# Antibody mutations against an Oceanobacillus GNAT family N-acetyltransferase

This site on a GNAT family N-acetyltransferase from Oceanobacillus posed a mixed chemical problem: an antibody Fv had to cover a nonpolar helical surface while accommodating the charges around it. All structures here were computer models, and every outcome was predicted from them rather than measured.

Target: MKVMPVKHATYEQLDDFLTRNDRIDKPLLFDKGFVVEIGGRIEASFILDELDSGGYWLKQLYITQSHAAKLPVLLETILQIARKQEAKIVYVHSHQPVVDILLESLDFQQEKNKQNIPEKSVTSGCWWSYHVS

Starting Fv: VH: EVKLVESEGGLVQPGSSMKFSCTASGFIISNQRMAWVRQVPGKGLEWVANIRRGGGTTDYLDSLKSRFIISRDNAKNILYLQMSSLKSEDTATYYCARLTIAKGFTYWGQGTTLTVSS VL: DIVMTQSQKFMSTSVGDRVSVTCKASQNFFNFIAWYQQKPGQSPKALIYSADERYSGVPDRFTGSGSGTDFTLTINNVQSEDLAYFCQQFYNGKTTFGGGTKLEIK

Predicted complex (target, then binder):
Amino acid sequence: MKVMPVKHATYEQLDDFLTRNDRIDKPLLFDKGFVVEIGGRIEASFILDELDSGGYWLKQLYITQSHAAKLPVLLETILQIARKQEAKIVYVHSHQPVVDILLESLDFQQEKNKQNIPEKSVTSGCWWSYHVS
Amino acid sequence: EVKLVESEGGLVQPGSSMKFSCTASGFIISNQRMAWVRQVPGKGLEWVANIRRGGGTTDYLDSLKSRFIISRDNAKNILYLQMSSLKSEDTATYYCARLTIAKGFTYWGQGTTLTVSS
Amino acid sequence: DIVMTQSQKFMSTSVGDRVSVTCKASQNFFNFIAWYQQKPGQSPKALIYSADERYSGVPDRFTGSGSGTDFTLTINNVQSEDLAYFCQQFYNGKTTFGGGTKLEIK
Repeated sequence: MKVMPVKHATYEQLDDFLTRNDRIDKPLLFDKGFVVEIGGRIEASFILDELDSGGYWLKQLYITQSHAAKLPVLLETILQIARKQEAKIVYVHSHQPVVDILLESLDFQQEKNKQNIPEKSVTSGCWWSYHVS
Repeated sequence: EVKLVESEGGLVQPGSSMKFSCTASGFIISNQRMAWVRQVPGKGLEWVANIRRGGGTTDYLDSLKSRFIISRDNAKNILYLQMSSLKSEDTATYYCARLTIAKGFTYWGQGTTLTVSS
Repeated sequence: DIVMTQSQKFMSTSVGDRVSVTCKASQNFFNFIAWYQQKPGQSPKALIYSADERYSGVPDRFTGSGSGTDFTLTINNVQSEDLAYFCQQFYNGKTTFGGGTKLEIK
């Protein structure tokens, strides 16, 4: 599993991935995104969106169905990248109970105080945070 | 280098208490999930307890929850296992270990042996 | 709780053989499957995580495979030694190991 900024991927790798996954928001991915190579092919993407005061919002985390079982390792790897970028905290938003269980298992904490969340206009689902330091 | 060293084991009588320590070096113990795993001679591995990073949330094997306590001293970088009301079936080698949920038990101590016998 | 079953406790084999050690989980929950090797008198050593990922320094003769509830550790070119292999799963704050499989080398 190899994680790299989108700008470090070849055009061929990106074209292959985006052609197979047409729901991805390309402008934000190309601006702030990362791609994940598994077995020589890009199979996942995500965005680490920097917030004020050293927090990050993990957005648009996508993994192909054939590699969905790699999601826990990918999440731990993303947290290591955030730590290297000197993040204080990483936020994740979830609409799915199975993802909530996964996040809790990976030592994320559910944010119940709406004053602490990155985007207050998001009113459904659950917010989770991980204190990196 | 990451290193985990368990305290010396012992022979105790049933009903006794014992406390193992595990000295960690090469990393900050409070930043990691830590665990105790035991192995009865000639048998398989049995997870005993873990302590989560940060605030010290603990999880236990259900059958041991009332008698065993995992804890840590962050200032000394030491993990503990307090065992009370010991029984002969607690006779085992006890391993201190560091883990992540996705990658499992990456680092293990050398093990320390508890014998509970009359 | 997830129960991890290694149905074969002992397997006879010879140096240079290819052996497959199996592990069955009682339910499917993300591939939190790891494999460990243990030599007599030593602590376990991590081999495989996430069902098919090798830890750094683990030789490529060790291969993990499987998904869902059925997992396999394949050992090519078996080396001389009595060795035990354990699978492990994590679920809901708890760890469960398989009962172990010991290779008997002839």

Numbering is sequential within each chain; antibody residues carry VH or VL, and the rest belong to the target. Initially, VL covered Pro72, Val73 and Leu102 and paired with Lys70, while VH engaged Glu76 and Asp107. Each candidate was compared with its parent, the best design so far.

## VH T100V + VL F32Q + VL Y49K

VH Thr100 hydrogen-bonded to Glu76, VL Phe32 covered Pro72 and Leu102, and framework residue VL Tyr49 touched Val73. The candidate came out behind in the prediction, with no reliable pose. Losing a hydroxyl and making two aromatic contacts polar could both have contributed.

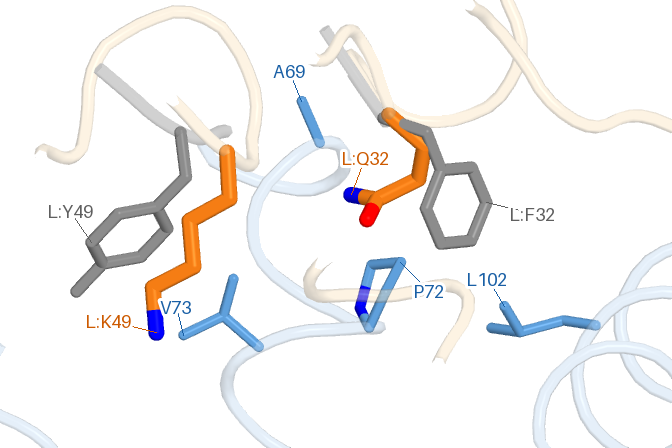
VL F32Q + VL Y49K near Pro72, Val73 and Leu102, with old side chains gray, new ones orange and target residues blue. In every panel, a dashed line is a polar contact in that particular model; a bond that most other predictions lack is treated as absent in the text.

## VH I101V + VH K103R + VL F30L

In CDR-H3, VH Ile101 touched Leu106 and bonded to Glu76 through its backbone, while VH Lys103 grazed Glu76 and Gln80. VL Phe30 covered Pro72, Val98 and Leu102. Expected to be a stronger binder, this candidate became the parent.

VH Arg103 formed a salt bridge with Glu76 and a hydrogen bond with Thr77, and VH Arg52 gained a salt bridge with Asp107. VH Val101 kept both contacts, whereas VL Leu30 retained only Leu102. Arginine's broad guanidinium group can serve two partners, which may have outweighed the reduced packing.

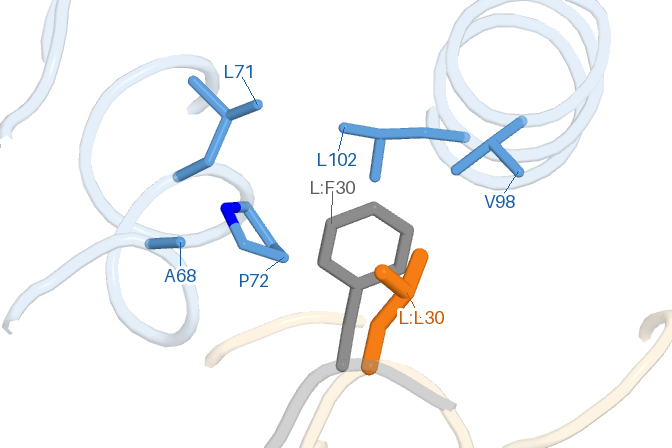
VL F30L beside Pro72, Val98 and Leu102.

## VH T57I + VH T100G

VH Thr57 in CDR-H2 had no steady contact; VH Thr100 bonded to Glu76. The prediction put this pair far behind, without a dependable pose. Glycine removed the hydroxyl and may have loosened CDR-H3.

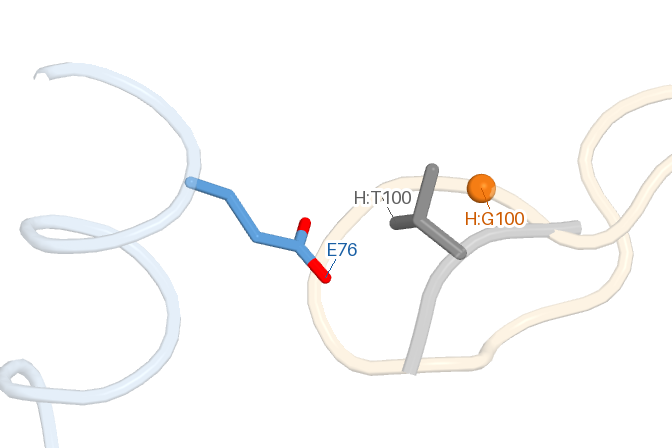
VH T100G near Glu76, overlaid on the parent's pose.

## VH R52K + VH R103Q + VL F90L

VH Arg52 paired with Asp107, VH Arg103 held Glu76 and Thr77, and VL Phe90 brushed Ser105. A much weaker binder was expected, and its placement was uncertain. Neutral glutamine cannot form a salt bridge, and lysine offers fewer hydrogen bonds than arginine, so the hold on both acids probably suffered.

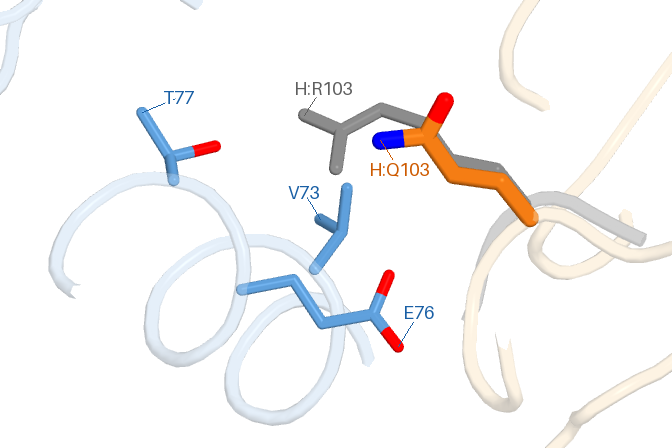
VH R103Q beside Glu76 and Thr77.

## VH T100S + VL L30I + VL S50Y

VH Thr100 bonded to Glu76, VL Leu30 touched Leu102, and VL Ser50 skimmed Ala69, Lys70 and Val73. This candidate fell far behind in the prediction and could not be placed reliably. Serine preserved a hydroxyl, so crowding by the new tyrosine was one plausible cause.

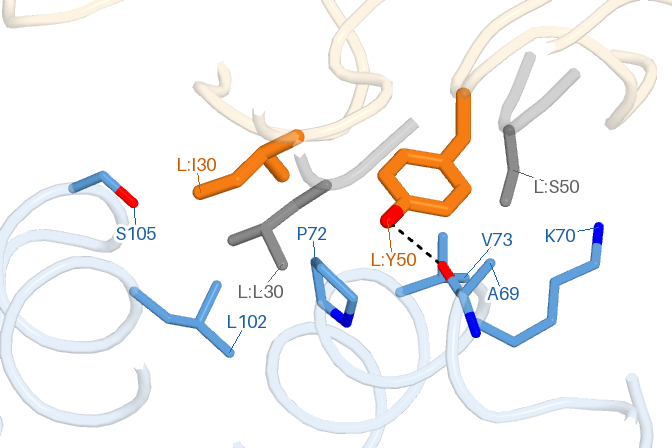
VL S50Y + VL L30I near Lys70, Val73 and Leu102.

## VH N31H + VH R53H + VH L99V

VH Asn31 grazed Arg83, and VH Leu99 had no steady contact. VH Arg53 bonded to Tyr130 and the backbones of His131 and Val132, but sat near the like charge of Arg83. The candidate came out ahead in the prediction and was carried forward.

VH His31 lay against Arg83 and Ser133, and VH His53 against Asp107 and Tyr130. VH Val99 made no steady contact, and VL Asn31 lost Ala69. Mostly neutral histidine probably relieved repulsion, which with the added packing may have repaid the lost hydrogen bonds.

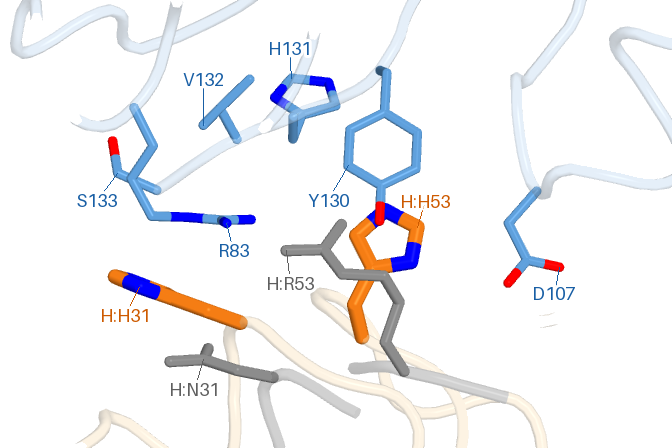
VH R53H + VH N31H among Arg83, Asp107, Tyr130 and Ser133.

## VH V101A + VL Y49N

The side chains of VH Val101 and VL Tyr49 rested on Leu106 and Val73, respectively. Shrinking both was expected to give a much weaker binder. No trustworthy pose emerged, but lost nonpolar coverage was a likely cause.

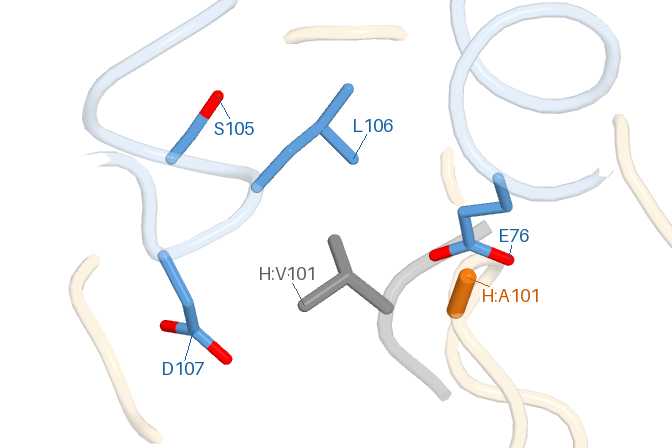
VH V101A near Glu76 and Leu106, overlaid on the parent's pose.

## VH V101L + VH F105M + VL N92R

VH Val101 contacted Leu106 and Glu76; neither VH Phe105 nor VL Asn92 steadily touched the target. In the prediction, the combination came out far behind.

VH Leu101 additionally reached Asp107 and Tyr130, and VL Arg92 paired with Glu104, but VH Thr100 lost its bond to Glu76. The larger leucine may have displaced CDR-H3, trading a well-placed hydrogen bond for less useful contacts.

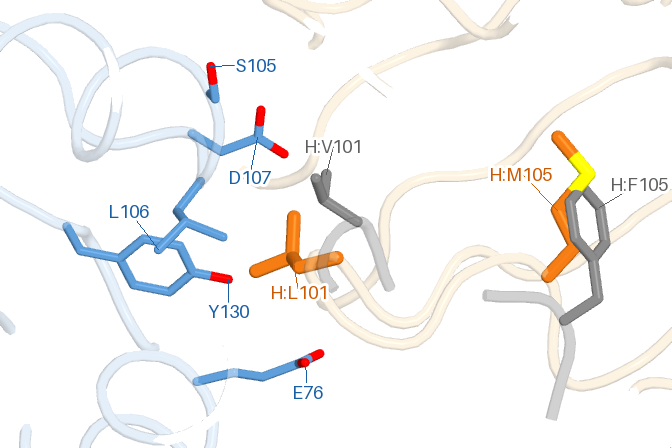
VH V101L + VH F105M with Glu76, Leu106, Asp107 and Tyr130.

## VH H31P + VL L30I + VL F90W

VH His31 touched Arg83 and Ser133, VL Leu30 met Leu102, and VL Phe90 brushed Ser105. This candidate was expected to bind more weakly. VH Pro31 kept only Arg83, VL Ile30 scarcely reached Pro72 and Leu102, and VL Trp90 had no steady partner, suggesting accumulated packing losses.

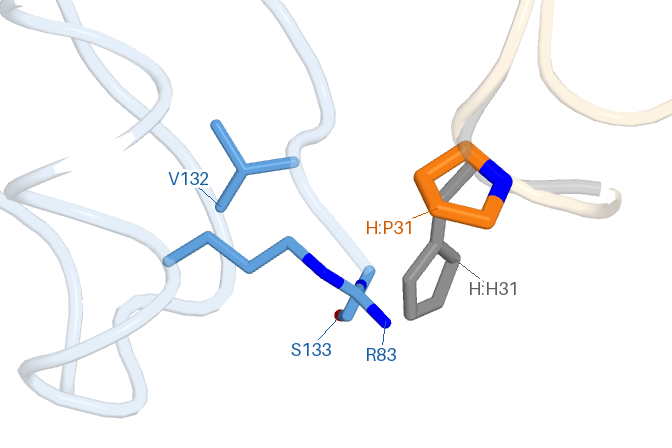
VH H31P beside Arg83 and Ser133.

## VH A102L + VL F32S + VL Y49E

VH Ala102 nestled against Pro72, Val73 and Glu76, its backbone bonding to Glu76. VL Phe32 touched Pro72, and VL Tyr49 touched Val73. The prediction left this candidate far behind.

The pose shifted: VH Leu102 lost the backbone bond, VL Ser32 had no steady contact, and VL Glu49 approached Glu76. Crowding, lost packing and repulsion between acids were all plausible costs.

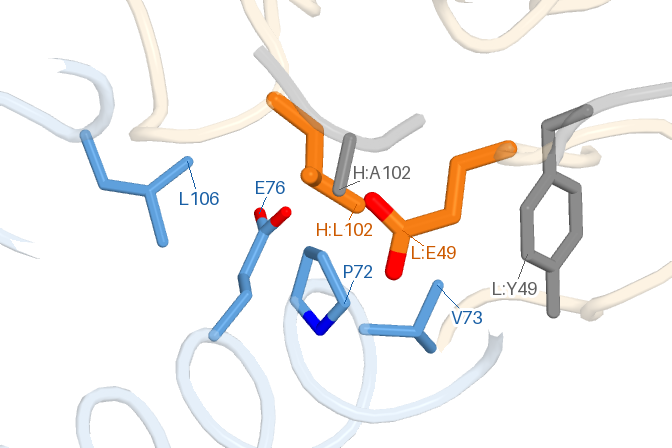
VH A102L + VL Y49E around Pro72, Val73 and Glu76.

## VH H31Q + VH A102I

VH His31 lay against Arg83 and Ser133, and VH Ala102 against Pro72, Val73 and Glu76. The result was expected to be a much weaker binder and lacked a convincing pose. Like leucine before it, isoleucine may have been too large for VH position 102.

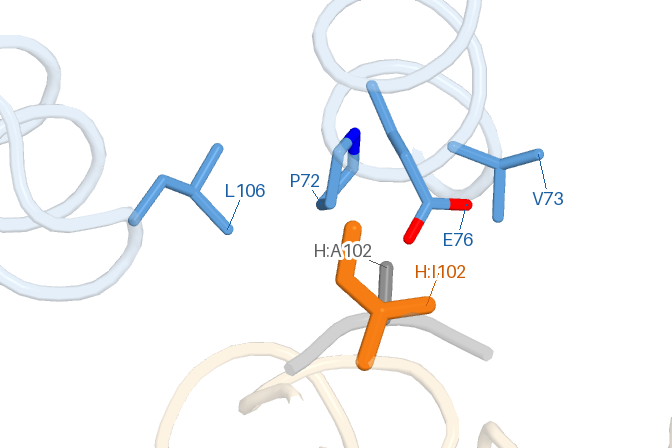
VH A102I beside Pro72, Val73 and Glu76.

## VL F32L + VL E53D + VL G93R

VL Phe32 touched Pro72, VL Glu53 paired with Lys70, and VL Gly93 in CDR-L3 had no steady contact. This set came out ahead in the prediction and became the parent.

VL Leu32 and VL Asp53 preserved their predecessors' contacts, while VL Arg93 added a salt bridge to Glu104, a likely contributor. Elsewhere, VL Phe29 reached Leu102 and VH His53 bonded to the His131 backbone. Unlike glutamine or serine, leucine kept VL position 32 nonpolar.

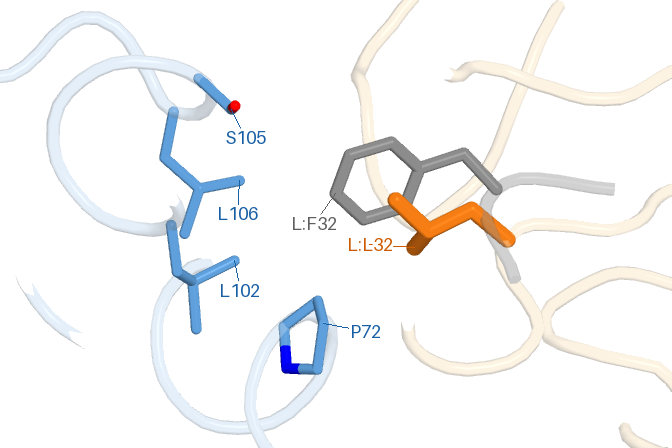
VL F32L near Pro72 and Leu102.

## VH R33K + VH T57I + VL N92R

VH Arg33 in CDR-H1 held Asp107 and the Ser105 backbone; VH Thr57 and VL Asn92 lacked steady contacts. A weaker binder was predicted.

VH Lys33 kept the salt bridge but lost Ser105, and VL Ser50 lost a hydrogen bond to Lys70. VH Ile57 reached Gln109 and VL Arg92 again paired with Glu104, apparently without compensating, perhaps because VL Arg93 already served that acid.

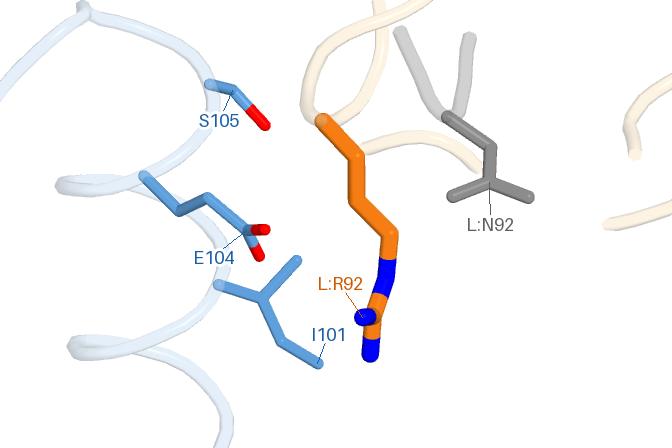
VL N92R beside Ile101, Glu104 and Ser105.

## VH R103G + VL N31K + VL D52N

VH Arg103 held Glu76 and Thr77, VL Asn31 was again touching Ala69, and VL Asp52 paired with Lys70. The candidate came out far behind in the prediction, its pose unresolved. Removing two salt-bridging groups probably hurt, and the added lysine may have repelled Lys70.

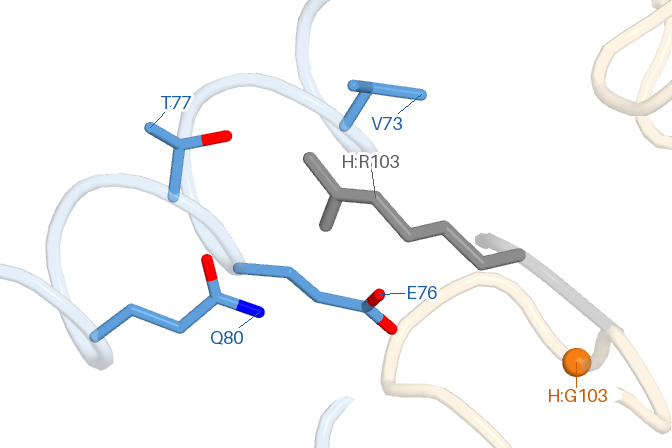
VH R103G near Glu76 and Thr77, overlaid on the parent's pose.

## VL L30Y + VL Y91I

VL Leu30 in CDR-L1 touched Pro72 and Leu102, while VL Tyr91 had no steady contact. The pair was expected to make a stronger binder and was kept.

VL Tyr30 spread across Ala69, Leu71, Pro72, Val98 and Leu102. Its ring probably covered this patch better than leucine or isoleucine, suggesting that the earlier loss of phenylalanine was offset by accompanying mutations. VL Ile91 had no steady partner, so contacts could not explain any contribution from it.

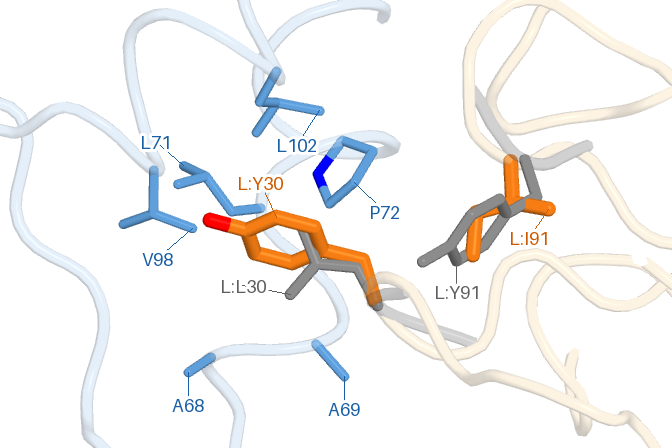
VL L30Y + VL Y91I with Ala69, Leu71, Pro72, Val98 and Leu102.

## The accumulated mutations and what the predictions favored

That last candidate was the best overall, with a confidently modelled interface, and came out far ahead of the start in the prediction.

Final Fv: VH: EVKLVESEGGLVQPGSSMKFSCTASGFIISHQRMAWVRQVPGKGLEWVANIRHGGGTTDYLDSLKSRFIISRDNAKNILYLQMSSLKSEDTATYYCARVTVARGFTYWGQGTTLTVSS VL: DIVMTQSQKFMSTSVGDRVSVTCKASQNFYNLIAWYQQKPGQSPKALIYSADDRYSGVPDRFTGSGSGTDFTLTINNVQSEDLAYFCQQFINRKTTFGGGTKLEIK

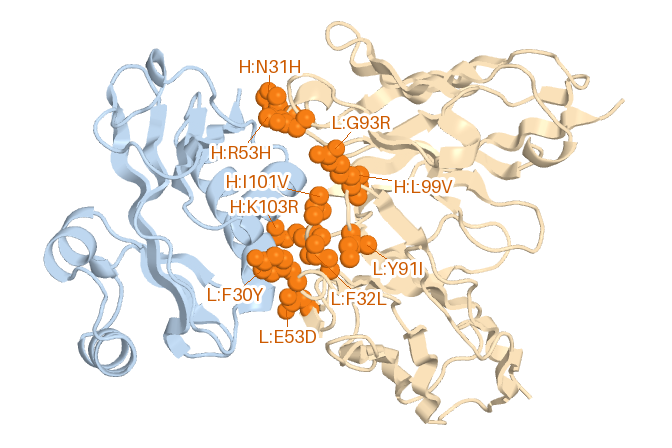
The final complex, with the target pale blue, the binder pale orange and side chains changed from the start as orange spheres.

Because mutations always came in groups, preferences at single positions remain inferences. The predictions favored a CDR-H3 fitted around Glu76: threonine at VH 100, a mid-sized branched residue at VH 101, small alanine at VH 102 and arginine at VH 103. Over the nonpolar patch, they favored tyrosine at VL 30 and VL 49 and a hydrophobic residue at VL 32.

Around that patch they favored complementary charges: arginines at VH 33, VH 52 and VL 93 facing Asp107 and Glu104, acids at VL 52 and VL 53 facing Lys70, and histidines at VH 31 and VH 53 toward Arg83 and Tyr130. They argued against enlarging VH Ala102, replacing VH Thr100, putting small polar or charged residues at VL 32 or VL 49, and giving up salt bridges to Glu76 or Lys70.